The target was a DUF167 domain-containing protein from Sphingomonas.

Target sequence: MNQSNNNGGLPFAADADGVTLAVRVTPRASRTEIVGVRDMTDGRLALAVRVASPPAEGKANAALIDFLADTLGIARSAINLRAGTSARLKLVRVSGDGPALAARLAALVGV

Starting antibody Fv, with heavy and light chains each numbered sequentially: VH: QVQLQESGPGLVEPSGTLSLTCAVSGGSDSEINLWTWVRQTPGTGLEWIGEIFAEVLTTYNPSLKSRVTISVDKSKNQFSLKLSSVIAADTAAYYCARIDFDDGYKFYWGQGTLVTVSS VL: DIQMTQSPSSLSASVGDRVSITCRASQNRYGSVNWYQQKPGKAPKLLINATSRLQSGVPSRVSGSGSGTDFTLTISSLQSEDFATYYCQQPNFFESTFGQGTKVEIK

Predicted complex (target, then binder):
């Protein structure tokens, strides 16, 4: 999977067929929300999302996918968790109009 | 403790293929990791070649992208680099590196291996 | 493509001097930089990650700062073991770039 080099350091990148995101998930929140773009321990950026779910395997992932689908106005089936099933840092693929999805994500994080 | 060691031919003919393997020893059960190749040419600095994040996302330096392939073979615990159509400017010390994001941040470098492109 | 430009490309200094090395990204960045030290024949050593976090074993005379496009590595009182080449790097899950390096030489 190859991504554009001109993403300005943002935690997502588009191609013609979709967008790939680096997401950090925090479970056990009072509500599900995008917190913003946050610095990881090593200085890389991730999209920080809090989810209102237990940390149990599968539940936080499902809550994240449901939230992204609702937020981006797309089918749940368009969202694929590529890596990080058991980790807080996850790699998410969203299929669709990549440039349009990237523009939606940029607007959501205020860029 | 994770240890990295590069290996491969130290001499490659022009227009040939540079092929290196990074062997990983010492256990880590990090689910989220990043594998990187970096090189350093004489008279130049460090140059990122490419990396594989979480075994699924591969990115390459645009200046090398047309000639480079990197891959991970998890069953052999090996990280590989192939650089085709080599020229004298590809003479460099080549390093593999790994970042483990689970259980805190851990950064490991290989010892480096010199590859010379010469007839 | 994003370029990381270091200044100066080399400097001469004496033990006890304060030295500063700058790193500038060609485009506005939302992320951070790492700083590495490298001595001849050795692998690079990570000194600082996330712009300002010192790695274990790195002396407190070394510090990093900056944001946006401009980042600085400072050594407040140079010691004999600090004569080396220093590199900045922008880490990113989708792109990574090193600066061209700054050689710090004994005067």

None of these binders was made or assayed; all structures and effects on binding are predictions.

## Mutant 1

Heavy A54R and light N49L were introduced into the starting design, the first reference. Heavy A54 had grazed target A83, and light N49 had hydrogen-bonded to the backbone of target T41. The pair was predicted to make a far looser binder and was discarded. The mutant could not be placed reliably on the target. Crowding by arginine or leucine's inability to form the side-chain bond may have been responsible.

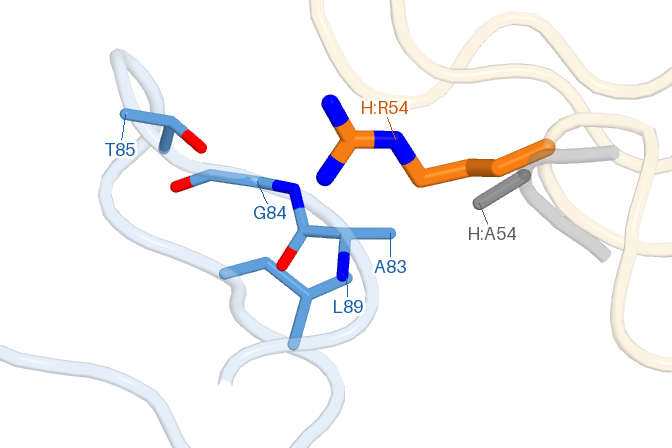
Heavy A54R is laid onto the earlier pose near target A83, G84, T85 and L89, with the old side chain gray, the new one orange and the target residues blue. Only one of the repeated predictions is pictured each time, with dashes for its possible hydrogen bonds; the description keeps to bonds found in a majority of the models.

## Mutant 2

Light E95G removed a CDR-L3 glutamate that had only brushed target N6 and N7. With this replacement, predicted binding improved greatly, and the mutant became the reference. The glycine backbone hydrogen-bonded to target N5, while light I2 and Y30 gained contacts with target G8, although light N92 lost its bond to target G9. Shedding a poorly engaged charge and freeing the backbone probably let the target's N-terminal segment settle against the light chain.

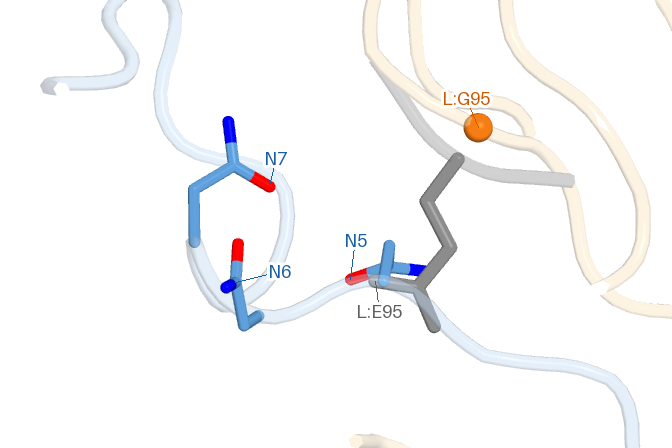
Light E95G is shown with target N5, N6 and N7.

## Mutant 3

Heavy L34F enlarged a CDR-H1 residue in marginal contact with target R44. Engineered into the reference, it loosened modelled binding and was not kept. The phenylalanine packed against target R44, but heavy E31 lost contacts with target S86 and A87, and heavy F101 left target L89. The ring may have made room for itself at its neighbors' expense.

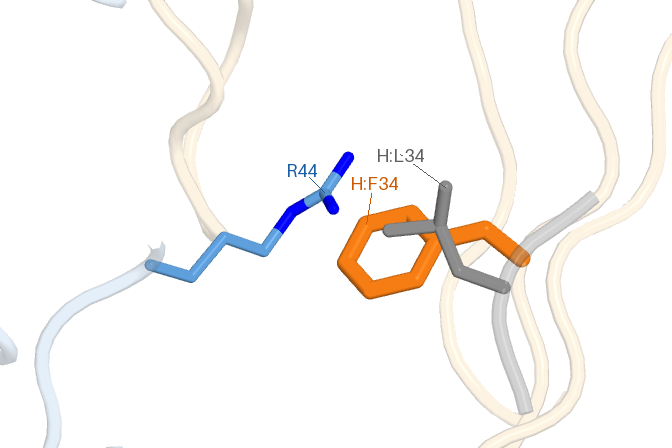
Heavy L34F is shown beside target R44.

## Mutant 4

Heavy I32M was paired with light Q55H. Heavy I32, in CDR-H1, had rested on target A87, L89 and K90, whereas light Q55 had no stable contact. The result was a tighter predicted binder, which became the reference. The methionine retained target L89 and K90 and reached A83 and G84, although heavy E31 lost bonds to target T85 and S86. Light H55 remained unengaged, so the fit of the flexible methionine was the likelier cause, though it was not tested alone.

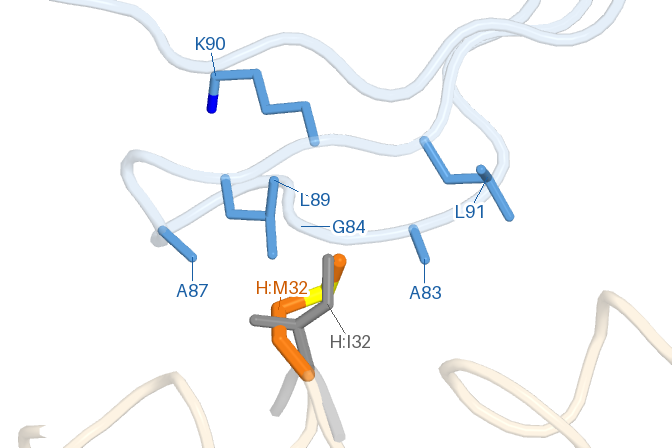
Heavy I32M is shown among target A83, G84, A87, L89, K90 and L91.

## Mutant 5

The reversion heavy M32I was combined with light P91A and S96T in CDR-L3. Heavy M32 had covered target A83, G84, L89 and K90; light P91 had lain against target G43 and R44; and light S96 had hydrogen-bonded to that arginine. With these replacements, computed binding weakened sharply, and the reference stood. The pose shifted, and although isoleucine touched the same residues as methionine, both new light residues made only faint contact. This pointed to a weakened hold around target R44.

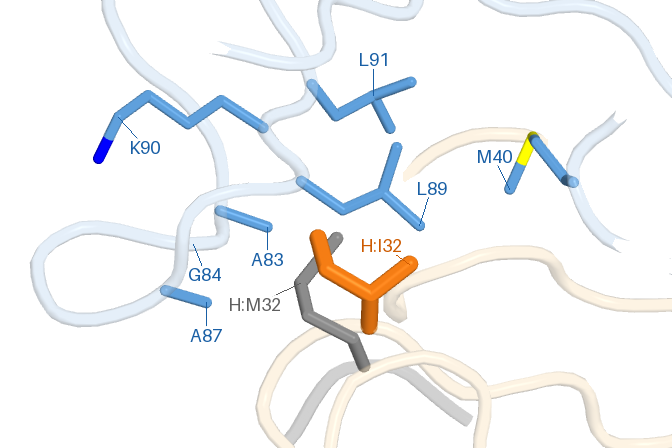
Heavy M32I is shown with target residues including A83, G84, L89 and K90.

## Mutant 6

Light P91G and F94Y altered the proline lying against target G43 and R44 and a phenylalanine that had spanned target P11, F12, A13 and T20. Built into the reference, they loosened predicted binding and were dropped. In a shifted pose, the glycine formed main-chain hydrogen bonds with target D42 and R44, but the tyrosine retained only target A13. Heavy F53 and L57 also lost target L89 and L91, respectively. The new bonds apparently did not repay the lost nonpolar packing.

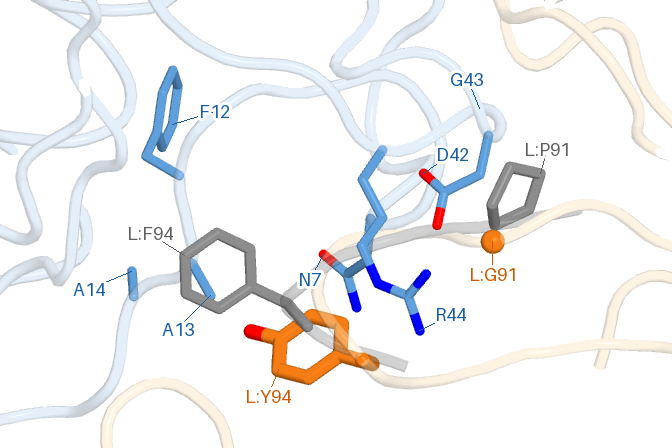
Light F94Y and P91G are shown with target N7, F12, A13, A14, D42, G43 and R44.

## Mutant 7

Heavy V56W accompanied light N92K and F93N. Heavy V56 had engaged target R82, light N92 had contacted target N7 and G9, and light F93 had nestled against target A22, M40 and R44. The set was expected to make a looser binder than the reference and was not retained. The pose moved: tryptophan spread over target M1, T20, R82, L91 and R93, lysine bonded to target N5 and R44, and asparagine to the target L45 backbone. Removing the light F93 ring from a largely nonpolar patch was a plausible cause, but was not isolated.

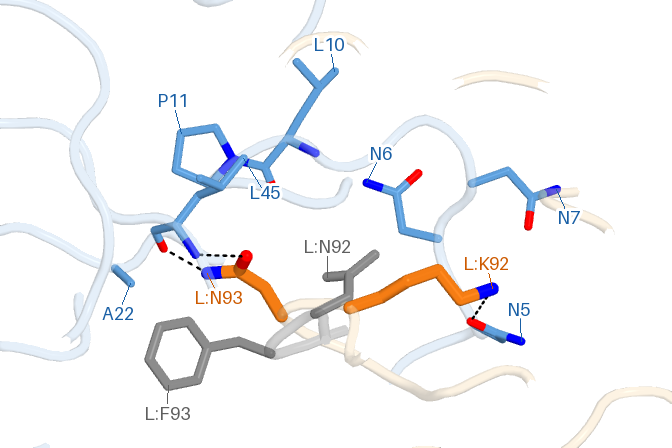
Light F93N and N92K are shown with target N5, N6, N7, L10, P11, A22 and L45.

## Mutant 8

Heavy E51Q was made with light Q90I and N92S. Heavy E51, in CDR-H2, had formed a salt bridge with target R44. Light Q90 had skimmed target G8 and G9, and light N92 had bonded to target N7 and touched G9. With all three replacements, predicted binding improved, giving a new reference.

The salt bridge disappeared, but isoleucine packed against target G8, and serine kept the target N7 bond while its backbone bonded to target R44. Light R53 gained a salt bridge to target D39, whereas light Y30 left target G8 and L10. A better-seated CDR-L3 may have outweighed the losses, although no single replacement could be credited.

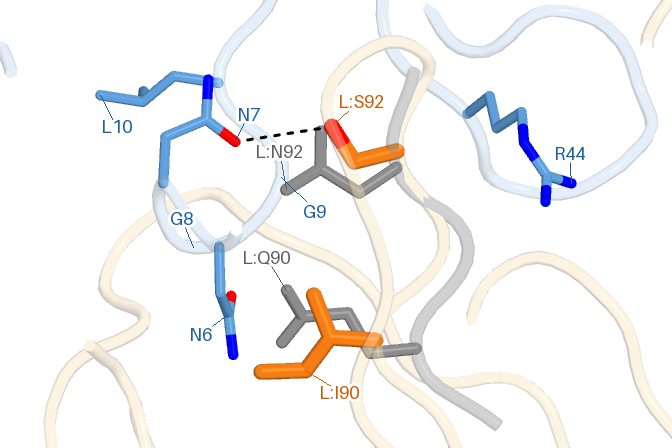
Light N92S and Q90I are shown with target N6 through L10 and R44.

## Mutant 9

Heavy Y105M was combined with light F94Y. Heavy Y105, in CDR-H3, had leaned on target T41 and D42, and light F94 had sat among target N7, P11 to A13 and T20 to A22. Placed in the reference, the pair loosened computed binding and was set aside. Methionine retained only target D42. The new tyrosine bonded to the backbones of target P11 and A22 but packed less broadly. As in mutant 6, a hydroxyl may have suited this mostly nonpolar site poorly, though another replacement was present both times.

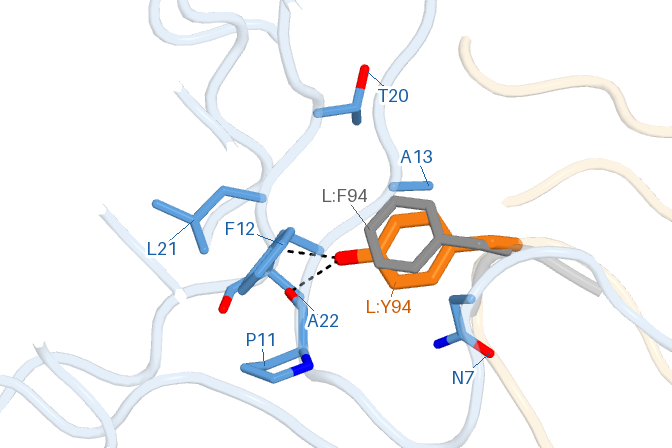
Light F94Y is shown among target N7, P11, F12, A13, T20, L21 and A22.

## Mutant 10

Light S92I replaced the serine that had bonded to target N7 and, through its backbone, to target R44. It made the binder looser in the prediction, so serine stayed. Isoleucine kept the backbone bond and touched target G9, but lost the bond to target N7. The position therefore seemed to favor a small polar partner for that residue, a role that asparagine and serine had filled and lysine had not.

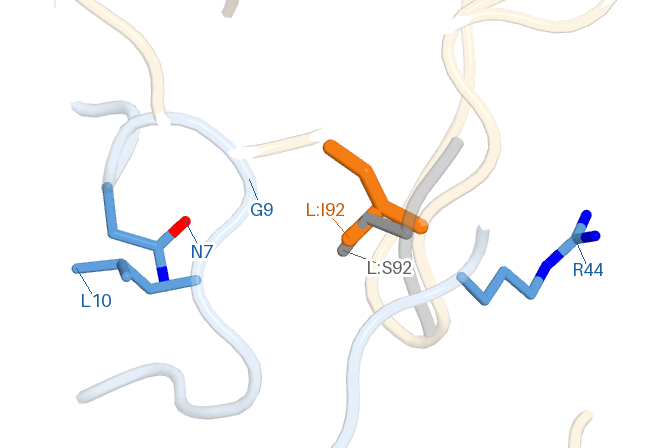
Light S92I is shown with target N7, G9, L10 and R44.

## Mutant 11

Light P91Q and F93H changed the proline against target G43 and R44 and the phenylalanine among target A22, M40, R44, L45 and L89. With both replacements, predicted binding weakened greatly, and the reference was retained. No dependable pose emerged, so contacts could not explain the result. It was nonetheless consistent with earlier losses when either ring was replaced, suggesting a need for their shape and nonpolar surface.

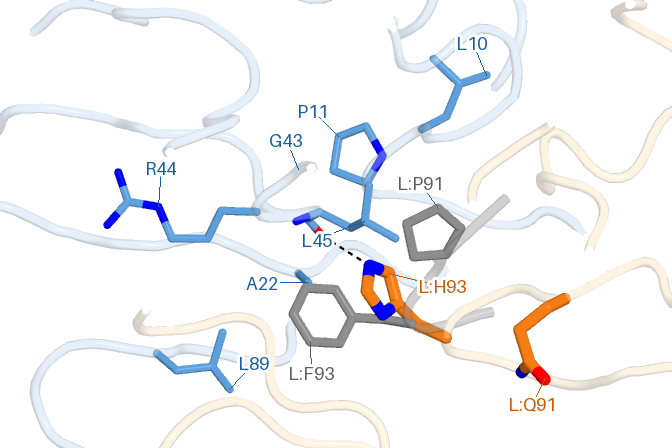
Light F93H and P91Q are shown with target L10, P11, A22, G43, R44, L45 and L89.

## Mutant 12

Light R53H was paired with light Q89N. Light R53, in CDR-L2, had salt-bridged target D39 and bonded to the target T41 backbone, while light Q89 had scarcely reached target R44. Introduced into the reference, they preserved modelled binding and were not adopted. Neither new residue held a steady contact, but light S32 bonded to target D39 and light N49 to the target T41 backbone. These neighbors probably compensated for the arginine.

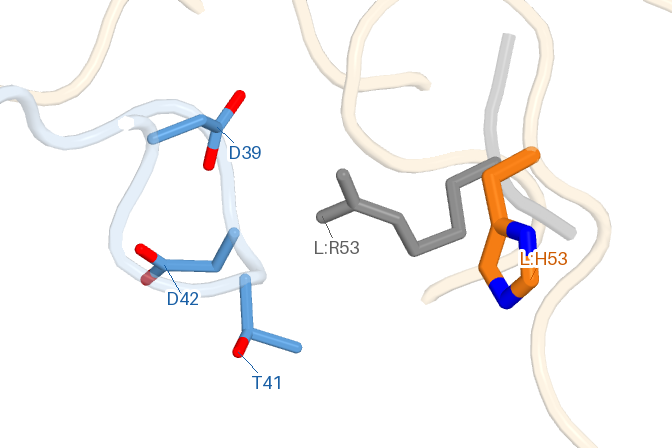
Light R53H is shown with target D39, T41 and D42.

## Mutant 13

Light Y30L and R53K were made together. Light Y30, in CDR-L1, had bonded to the target G110 backbone and touched target V111, and light R53 had held target D39 and T41. The binder was predicted to be neither tighter nor looser, leaving the reference unchanged. Leucine settled against target L10, V37, L45 and V111. Lysine only grazed target D39, but light N49 again bonded to target T41. The gains and losses appeared to cancel.

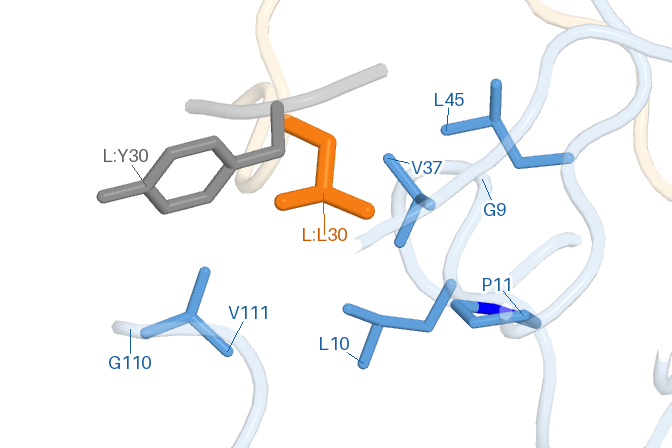
Light Y30L is shown with target G9, L10, P11, V37, L45, G110 and V111.

## Mutant 14

Light Y30M alone replaced the tyrosine contacting target G110 and V111. With this replacement, computed binding held steady, and the reference was kept. Like leucine, methionine reached target L10, V37, L45 and V111, and light T97 gained a bond to target N5. Hydrophobic packing here seemed worth about as much as the tyrosine's hydrogen bond.

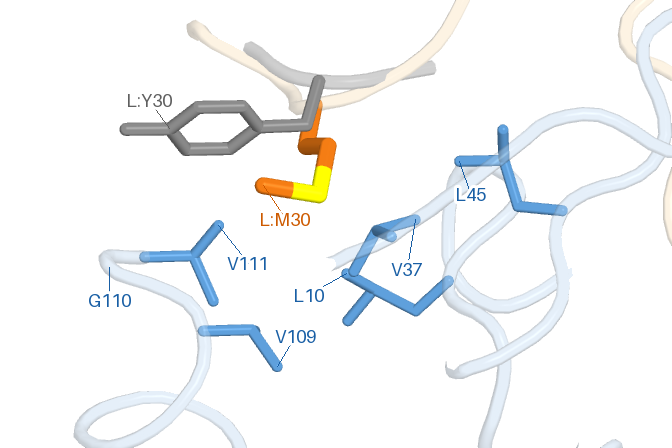
Light Y30M is shown with target L10, V37, L45, V109, G110 and V111.

## Mutant 15

Heavy E31H and V56Q were combined with light Q27W. Heavy E31 had bonded to the target G84 backbone, heavy V56 had held target R82 through packing and a backbone hydrogen bond, and light Q27 had been unengaged. Added to the reference, they greatly loosened predicted binding and were rejected. Histidine made no stable contact, and glutamine still touched target R82 but without the bond. Tryptophan's new packing against target G9 and L10 presumably could not offset these heavy-chain losses.

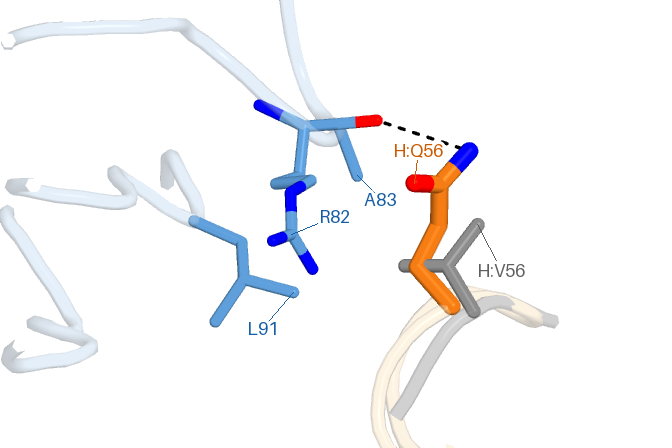
Heavy V56Q is shown with target R82, A83 and L91.

## Final design and target preferences

Mutant 8 was the best design, with far stronger predicted binding than the start. It carried heavy I32M and E51Q and light Q55H, Q90I, N92S and E95G.

Final sequence: VH: QVQLQESGPGLVEPSGTLSLTCAVSGGSDSEMNLWTWVRQTPGTGLEWIGQIFAEVLTTYNPSLKSRVTISVDKSKNQFSLKLSSVIAADTAAYYCARIDFDDGYKFYWGQGTLVTVSS VL: DIQMTQSPSSLSASVGDRVSITCRASQNRYGSVNWYQQKPGKAPKLLINATSRLHSGVPSRVSGSGSGTDFTLTISSLQSEDFATYYCQIPSFFGSTFGQGTKVEIK

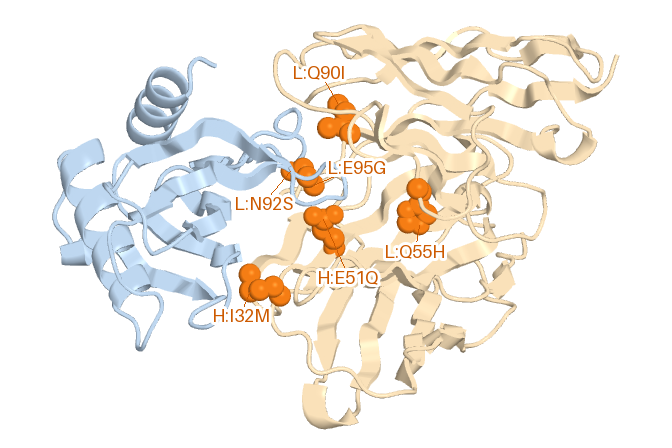
The final complex is shown with the target pale blue, the binder pale orange and side chains that differ from the start as orange spheres.

The predictions favored an interface centered on CDR-L3. Single replacements gave the clearest evidence, supporting glycine over glutamate at light 95 and a small hydrogen-bonding residue at light 92, facing target N7. Combined replacements suggested keeping light P91 against target G43 and R44, and light F93 and F94 on the largely nonpolar surfaces around target A22.

On the heavy chain, the favored design placed M32, F53 and L57 along target L89 to L91, with E31 bonded to the target G84 backbone, V56 against target R82, and F101 and Y105 on the loop around target D42. Light 30 was more tolerant, accepting tyrosine, leucine or methionine, as was light 53, where neighbors appeared able to supply the polar contacts.

The predictions argued against phenylalanine at heavy 34 and isoleucine at light 92 and, less directly, against replacing light P91 or making light 93 or 94 more polar. Added contacts were generally not favored when they came at the expense of this central packing.